A phenylalanine in a loop, next to helices dotted with glutamates, was the most distinctive residue of this site on 5-carboxymethyl-2-hydroxymuconate isomerase from Armatimonadota. The binder was a nanobody (VHH). Every structure and binding effect described here was predicted by computation, and none was measured.

Target sequence: MPHIHLITSADLVENVDIPDILGKLVRELGAFESVRPRRIKAYHTLHNNWSMGEGAPPGFVHCQVLIKAGRTPELIESIREVLFATLVECFGKSYGEKEAAISLEVRELSENGYVSVLPIGLDGD

Starting nanobody: QLQLVESGGGLVQAGGSMRLSCAASRNPANLSAGWHRQAPGKQRELVAKIYRISTSYADSVKGRFTISRDNTKNTVYLQMNSLKVEDTAVYYCAAKNLWKWKTYWGQGTQVTVSS

Folding the sequences together gives this model.
Amino acid sequence: MPHIHLITSADLVENVDIPDILGKLVRELGAFESVRPRRIKAYHTLHNNWSMGEGAPPGFVHCQVLIKAGRTPELIESIREVLFATLVECFGKSYGEKEAAISLEVRELSENGYVSVLPIGLDGD
Amino acid sequence: QLQLVESGGGLVQAGGSMRLSCAASRNPANLSAGWHRQAPGKQRELVAKIYRISTSYADSVKGRFTISRDNTKNTVYLQMNSLKVEDTAVYYCAAKNLWKWKTYWGQGTQVTVSS
Repeated sequence: MPHIHLITSADLVENVDIPDILGKLVRELGAFESVRPRRIKAYHTLHNNWSMGEGAPPGFVHCQVLIKAGRTPELIESIREVLFATLVECFGKSYGEKEAAISLEVRELSENGYVSVLPIGLDGD
Repeated sequence: QLQLVESGGGLVQAGGSMRLSCAASRNPANLSAGWHRQAPGKQRELVAKIYRISTSYADSVKGRFTISRDNTKNTVYLQMNSLKVEDTAVYYCAAKNLWKWKTYWGQGTQVTVSS
């Protein structure tokens, strides 16, 4: 059930690495004991039109991580810390050259408003 | 299982500098590492934390303290500059496995800042 939505401005040199970056985010989130790897979905949106505030870097990376409701604050903080560090490393050239602002948000899915299903034989937990 | 040993503490005059070291018995590269301190009669507080390339500091030490790590030596450092009497405390090294929610603590080292 976790979703990883990676969002980038089109000017970043690391955009060529997006498939590998998504794979790394999936692997790291899936390493948490309480997360089921086969339920993780990671995907990317590229923005060709964007604007940054005065004095900001010219581009951005933002990652939204949606997880099951009812997780402890400590687990949420750990997921944020691990995945944010991964983002900064993956976009290290853009970050180090002050070409991108990097942000990550962990949000909880609605307990009553979210449903999902896997194909029969894969949803066996 | 993971052992942490602090060193470098002692007595220093206010305005002085000191570097604390925390040697880990195993490579701590994938751990969140940090320094906490506890002054007499106070609760233990986080001073500085490092995870991969990210660092954070308590407001009371920003601009004066620097955390760093050398993973080839399995060591985490705390450089303390412009020391104040209120920095007097026992300093503890900590390492945390964020995936397993497990924290390892050192035994602590005393830092005393005299006026």

Numbering is sequential along each chain and follows no antibody scheme. The starting nanobody met the target through K49, Y51, R52 and I53 in CDR2 and L98, W99 and W101 in CDR3. Each variant was made from, and compared with, the parent sequence, meaning the best design up to that point.

The first variant was L98H+W99F, in CDR3. L98 had rested against the target's S78, E81 and V82, while W99 had covered target A31, F32 and V82 and hydrogen-bonded to the backbone of E28. The pair ranked far worse. No reliable pose was predicted, so there were no new contacts to examine. Histidine is more polar than leucine, and phenylalanine lacks tryptophan's hydrogen-bond donor, so either edit or both could have been responsible.

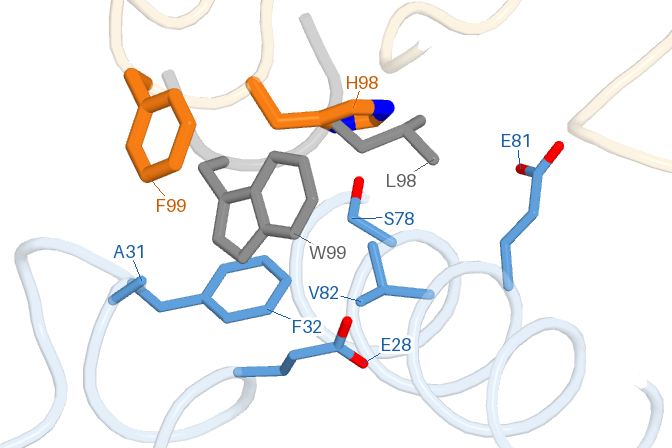
L98H+W99F laid onto the parent's pose, with old side chains in gray, new ones in orange, and target E28, A31, F32, S78, E81 and V82 in blue. Dashes in these pictures mark polar contacts in a single prediction; a bond that most other predictions lack is treated as absent in the text.

Y51W enlarged a CDR2 ring that lay across E81, V82 and A85 on a target helix. This variant ranked far worse and could not be placed on the target with confidence. A plausible reading was that the space against the helix accommodated a single ring but not the wider indole.

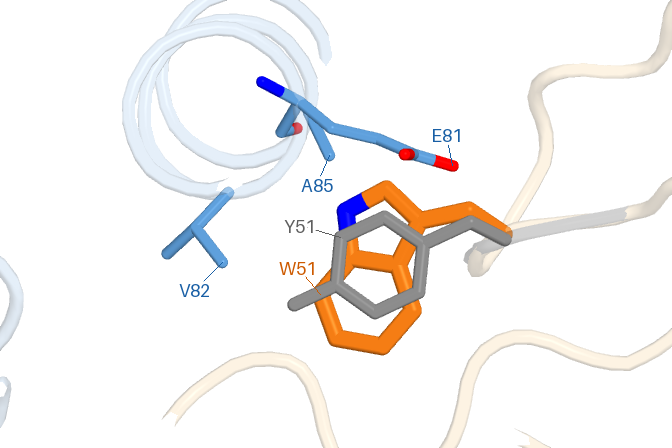
Y51W laid onto the parent's pose, beside target E81, V82 and A85.

In CDR3, W101L replaced a tryptophan that touched target E74 and S78. It ranked better and became the parent sequence. The leucine contacted E74 and L75, and the nanobody's K96 gained a salt bridge to E74. The smaller side chain probably offered target L75 a good aliphatic partner while leaving room for the lysine to reach the glutamate.

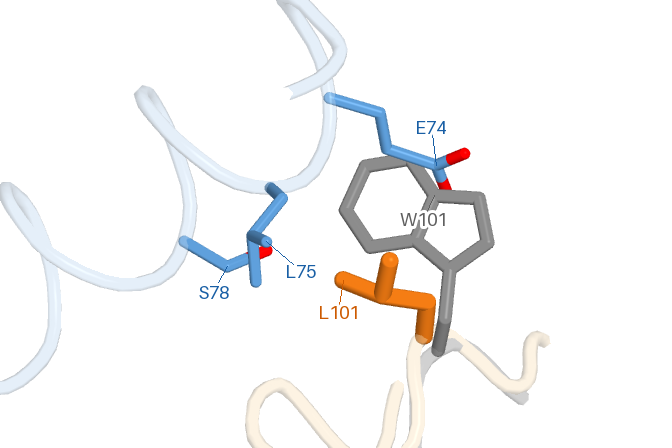
W101L with target E74, L75 and S78.

L98E put a carboxylate in place of the CDR3 leucine that sat against target S78, E81 and V82. The result ranked far worse, with no trustworthy pose. In the old binding mode, the new charge would have lain beside both the acidic E81 and the nonpolar V82, so repulsion and the cost of shedding water were likely causes.

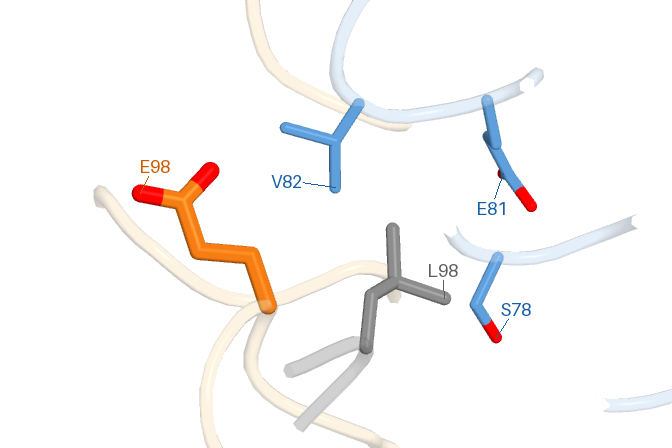
L98E laid onto the parent's pose, near target S78, E81 and V82.

Next came K96Y, at the CDR3 lysine that leaned on target E74 and paired with its charge. It ranked worse. The tyrosine found no consistent partner on the target, and a new backbone hydrogen bond between nanobody L98 and target S78 did not make up the difference. This suggested that the salt bridge to E74 was useful in its own right.

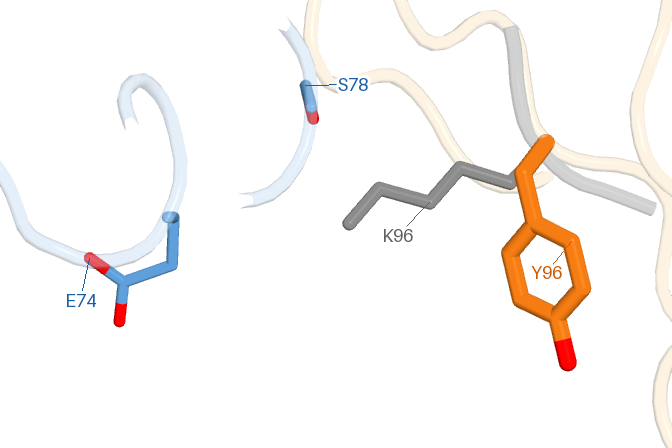
K96Y with target E74 and S78.

L101Y put an aromatic ring where the CDR3 leucine touched target E74 and L75. The variant ranked worse, so leucine stayed. Y101 still met E74 but not L75, and nanobody K96 lost its salt bridge. Both tryptophan and tyrosine at this position went without that bridge, which supported the idea that a bulky ring got in the lysine's way.

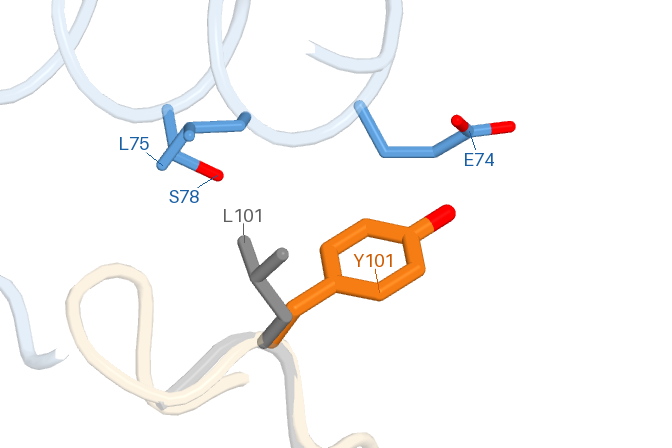
L101Y with target E74, L75 and S78.

R52I changed a CDR2 arginine that formed salt bridges with target E28 and E89, lay along A85 and E89, and hydrogen-bonded to T86. It also sat close to the like charge of target K24. The edit ranked worse. Isoleucine made only nonpolar contacts, with V82 and A85, and its neighbors shifted. Nanobody K49 lost its salt bridge to target E81, Y51 traded target V82 and A85 for a hydrogen bond to E77, and I53 picked up target F84 and A85. The arginine's polar network seemed to hold CDR2 in position, which apparently outweighed any repulsion from K24.

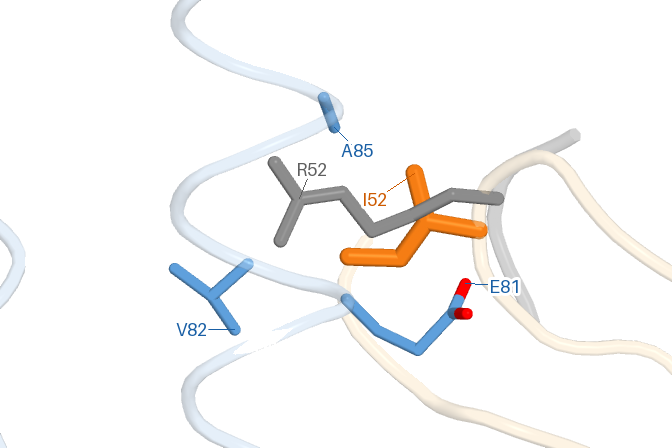
R52I, with the old binder laid onto the new pose, beside target E81, V82 and A85.

W99H+L101I edited both the CDR3 tryptophan facing target E28, A31, F32 and V82 and the leucine facing E74 and L75. It ranked about the same, and the parent sequence was kept. H99 preserved the tryptophan's contacts and added another hydrogen bond to E28, I101 touched the same residues as leucine had, and nanobody R52 was no longer near target K24. Both edits looked tolerated, although a gain from one could have masked a loss from the other.

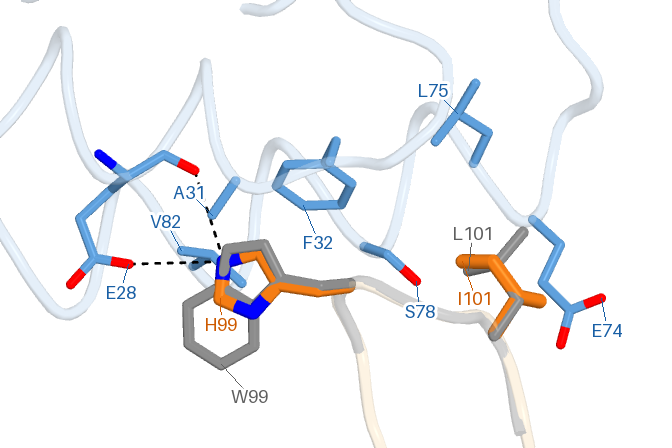
W99H+L101I with target E28, A31, F32, E74, L75, S78 and V82.

W99Y changed that tryptophan alone, replacing the ring that bonded to the target's E28 backbone and covered A31, F32 and V82. This one ranked better and was carried forward. Tyrosine kept the nonpolar contacts, hydrogen-bonded to E28, and formed a backbone-to-backbone hydrogen bond with E33 in the target loop. The narrower ring may have let the two backbones approach while its hydroxyl reached the glutamate. Nanobody R52 also moved clear of target K24, but that had happened in earlier variants that ranked no better.

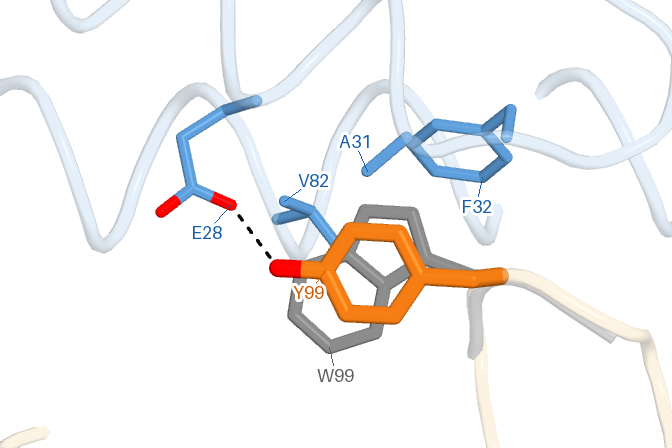
W99Y with target E28, A31, F32 and V82.

With L98Y, a larger, uncharged side chain replaced the CDR3 leucine on target S78, E81 and V82. The ranking was essentially unchanged, and the edit was not adopted. Tyrosine touched the same residues, and nanobody R52 gained some packing against target E89. The position evidently had room for a ring, with no clear benefit from the extra size alone.

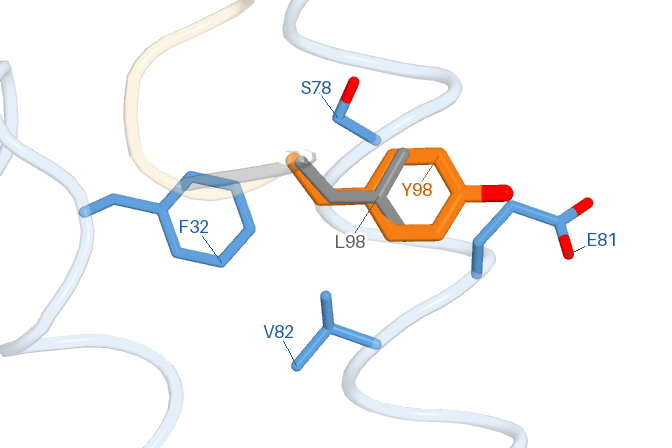
L98Y with target F32, S78, E81 and V82.

Y99I removed the CDR3 tyrosine that hydrogen-bonded to target E28 and E33 and lay over A31, F32 and V82. It ranked worse. Isoleucine retained the nonpolar contacts but made neither hydrogen bond, and added contact between nanobody R52 and target T86 did not compensate. Hydrophobic coverage therefore seemed to be only part of this position's job.

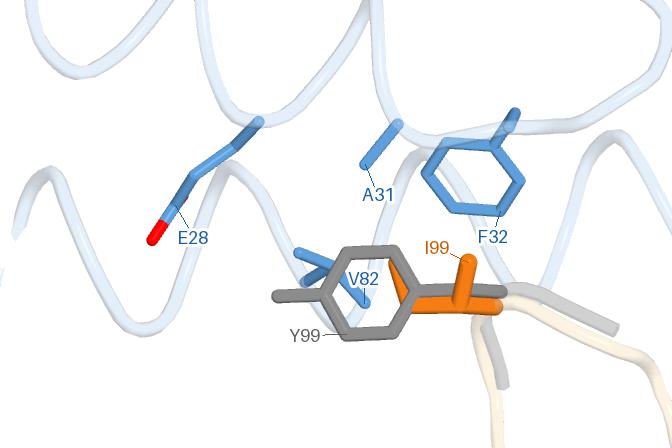
Y99I with target E28, A31, F32 and V82.

S54L+L98Y involved both loops. In CDR2, S54 had made no lasting contact with the target, while L98 in CDR3 touched target S78, E81 and V82. The combination ranked better and became the parent sequence. L54 settled onto target F84, A85 and V88, and Y98 now reached F32 as well as the leucine's old partners. Nanobody R52 and K100 also gained packing against target E89 and E33, respectively. Since L98Y alone had been neutral in the same parent, the gain probably came from L54 covering a hydrophobic patch, either by itself or in cooperation with Y98.

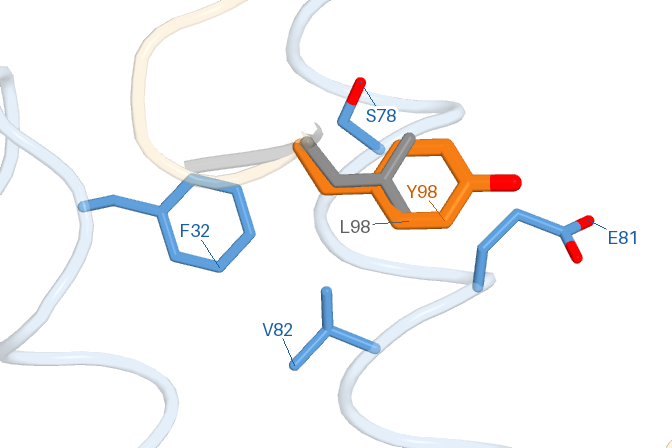
L98Y in the S54L+L98Y variant, with target F32, S78, E81 and V82.

Y51F took the hydroxyl off the CDR2 ring that lay on target E81, V82 and A85. It ranked about level with the parent sequence, which kept its tyrosine. Phenylalanine made the same contacts, though nanobody R52 lost touch with target A85. The ring appeared to matter much more than the hydroxyl.

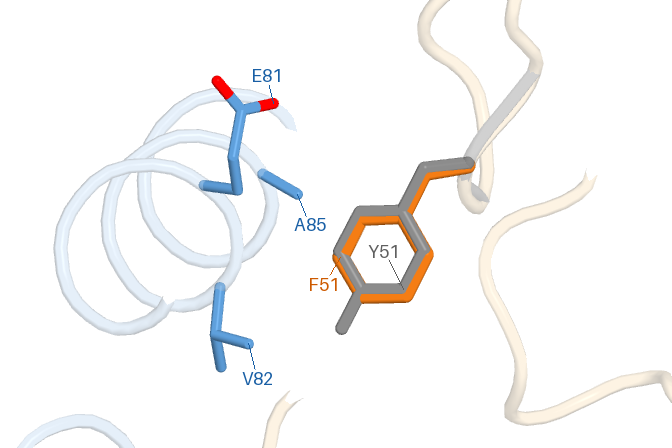
Y51F with target E81, V82 and A85.

R52H+Y99I replaced the CDR2 arginine engaged with target E28, A85, T86 and E89, together with the CDR3 tyrosine engaged with E28, A31, F32, E33 and V82. This variant ranked far worse. H52 touched only A85, and I99 only A31 and F32. Nanobody I53 exchanged target E89 for Y95, and K100 came away from target E33. Losing the salt bridges and hydrogen bonds at both positions probably explained the drop. Y99I had already ranked worse in an earlier parent, but the share due to R52H could not be separated out.

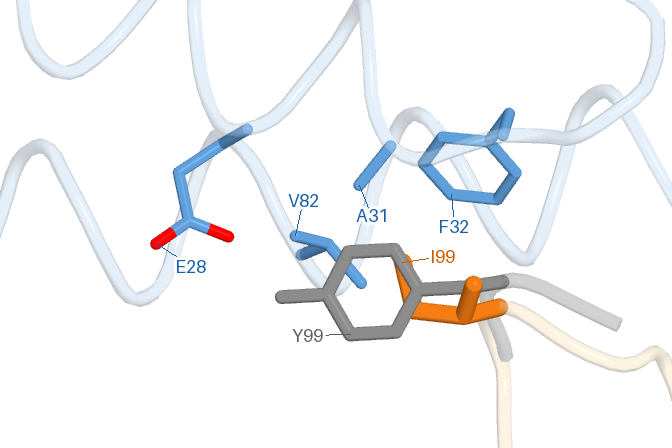
Y99I in the R52H+Y99I variant, with target E28, A31, F32 and V82.

Y51K introduced a positive charge where the CDR2 tyrosine contacted target E81, V82 and A85. It ranked far worse. The lysine touched V82 and A85 but formed no salt bridge with E81. Over in CDR3, K96 lost its hold on target E74, and Y99 lost its backbone bond to target E33. A flexible, charged chain was probably a poor substitute for a flat ring on this surface, and the distant losses suggested that the ring helped seat the whole interface.

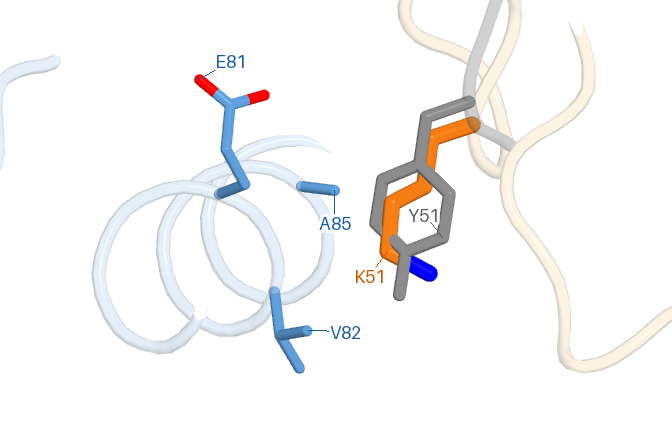
Y51K with target E81, V82 and A85.

L54W enlarged the CDR2 leucine lying on target F84, A85 and V88. It ranked worse and was not kept. Tryptophan held on to A85 and V88 and reached target Y95, but it gave up F84. Nanobody Y51 also lost contact with target E81, as did I53 with V88. The indole was likely too large to use this patch without displacing its neighbors.

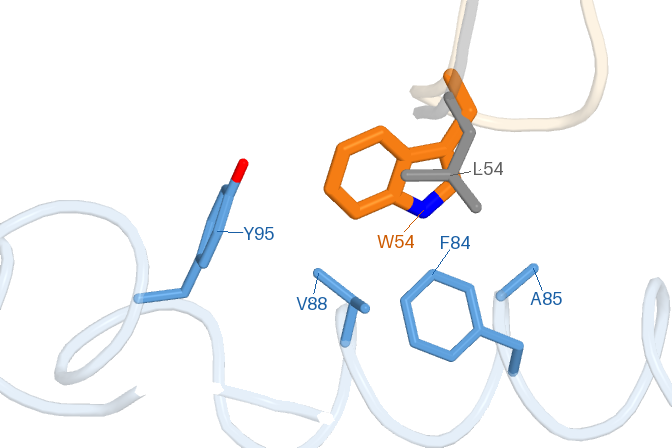
L54W with target F84, A85, V88 and Y95.

The best design overall was the starting nanobody with S54L+L98Y+W99Y+W101L. It ranked far better than the start, and its interface was predicted with confidence.

Final nanobody: QLQLVESGGGLVQAGGSMRLSCAASRNPANLSAGWHRQAPGKQRELVAKIYRILTSYADSVKGRFTISRDNTKNTVYLQMNSLKVEDTAVYYCAAKNYYKLKTYWGQGTQVTVSS

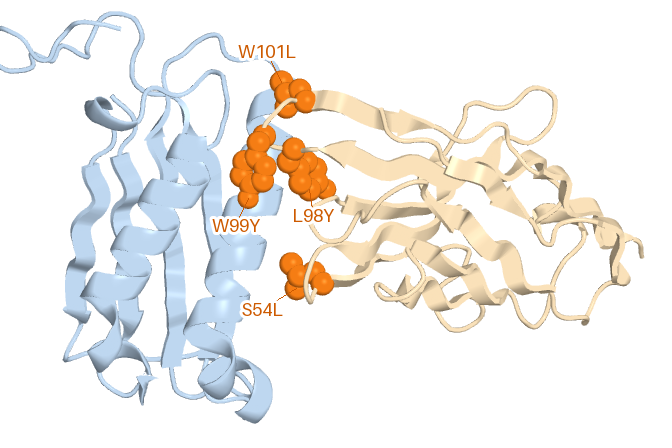
The whole final complex, with the target in pale blue, the nanobody in pale orange, and side chains that differ from the start as orange spheres.

Taken together, the predictions favored uncharged, well-sized side chains along the target helix that carries V82 and A85. On the nanobody, that meant tyrosine or phenylalanine at 51, leucine or tyrosine at 98, leucine at 54 for the patch around target F84 and V88, and leucine, or possibly isoleucine, at 101 beside target L75. Position 99 did best with tyrosine, which covered target A31 and F32 while hydrogen-bonding to E28 and E33. Around this core, the favored designs paired positive charges with the target's glutamates: R52 with E28 and E89, K96 with E74, and K49, which was never edited, with E81.

The predictions argued against putting charge into the core, whether lysine at 51 or glutamate at 98, and against oversized side chains, namely tryptophan at 51 or 54 and tryptophan or tyrosine at 101. They also disfavored giving up the polar interactions at 52, 96 and 99, even where the replacement still packed against the target.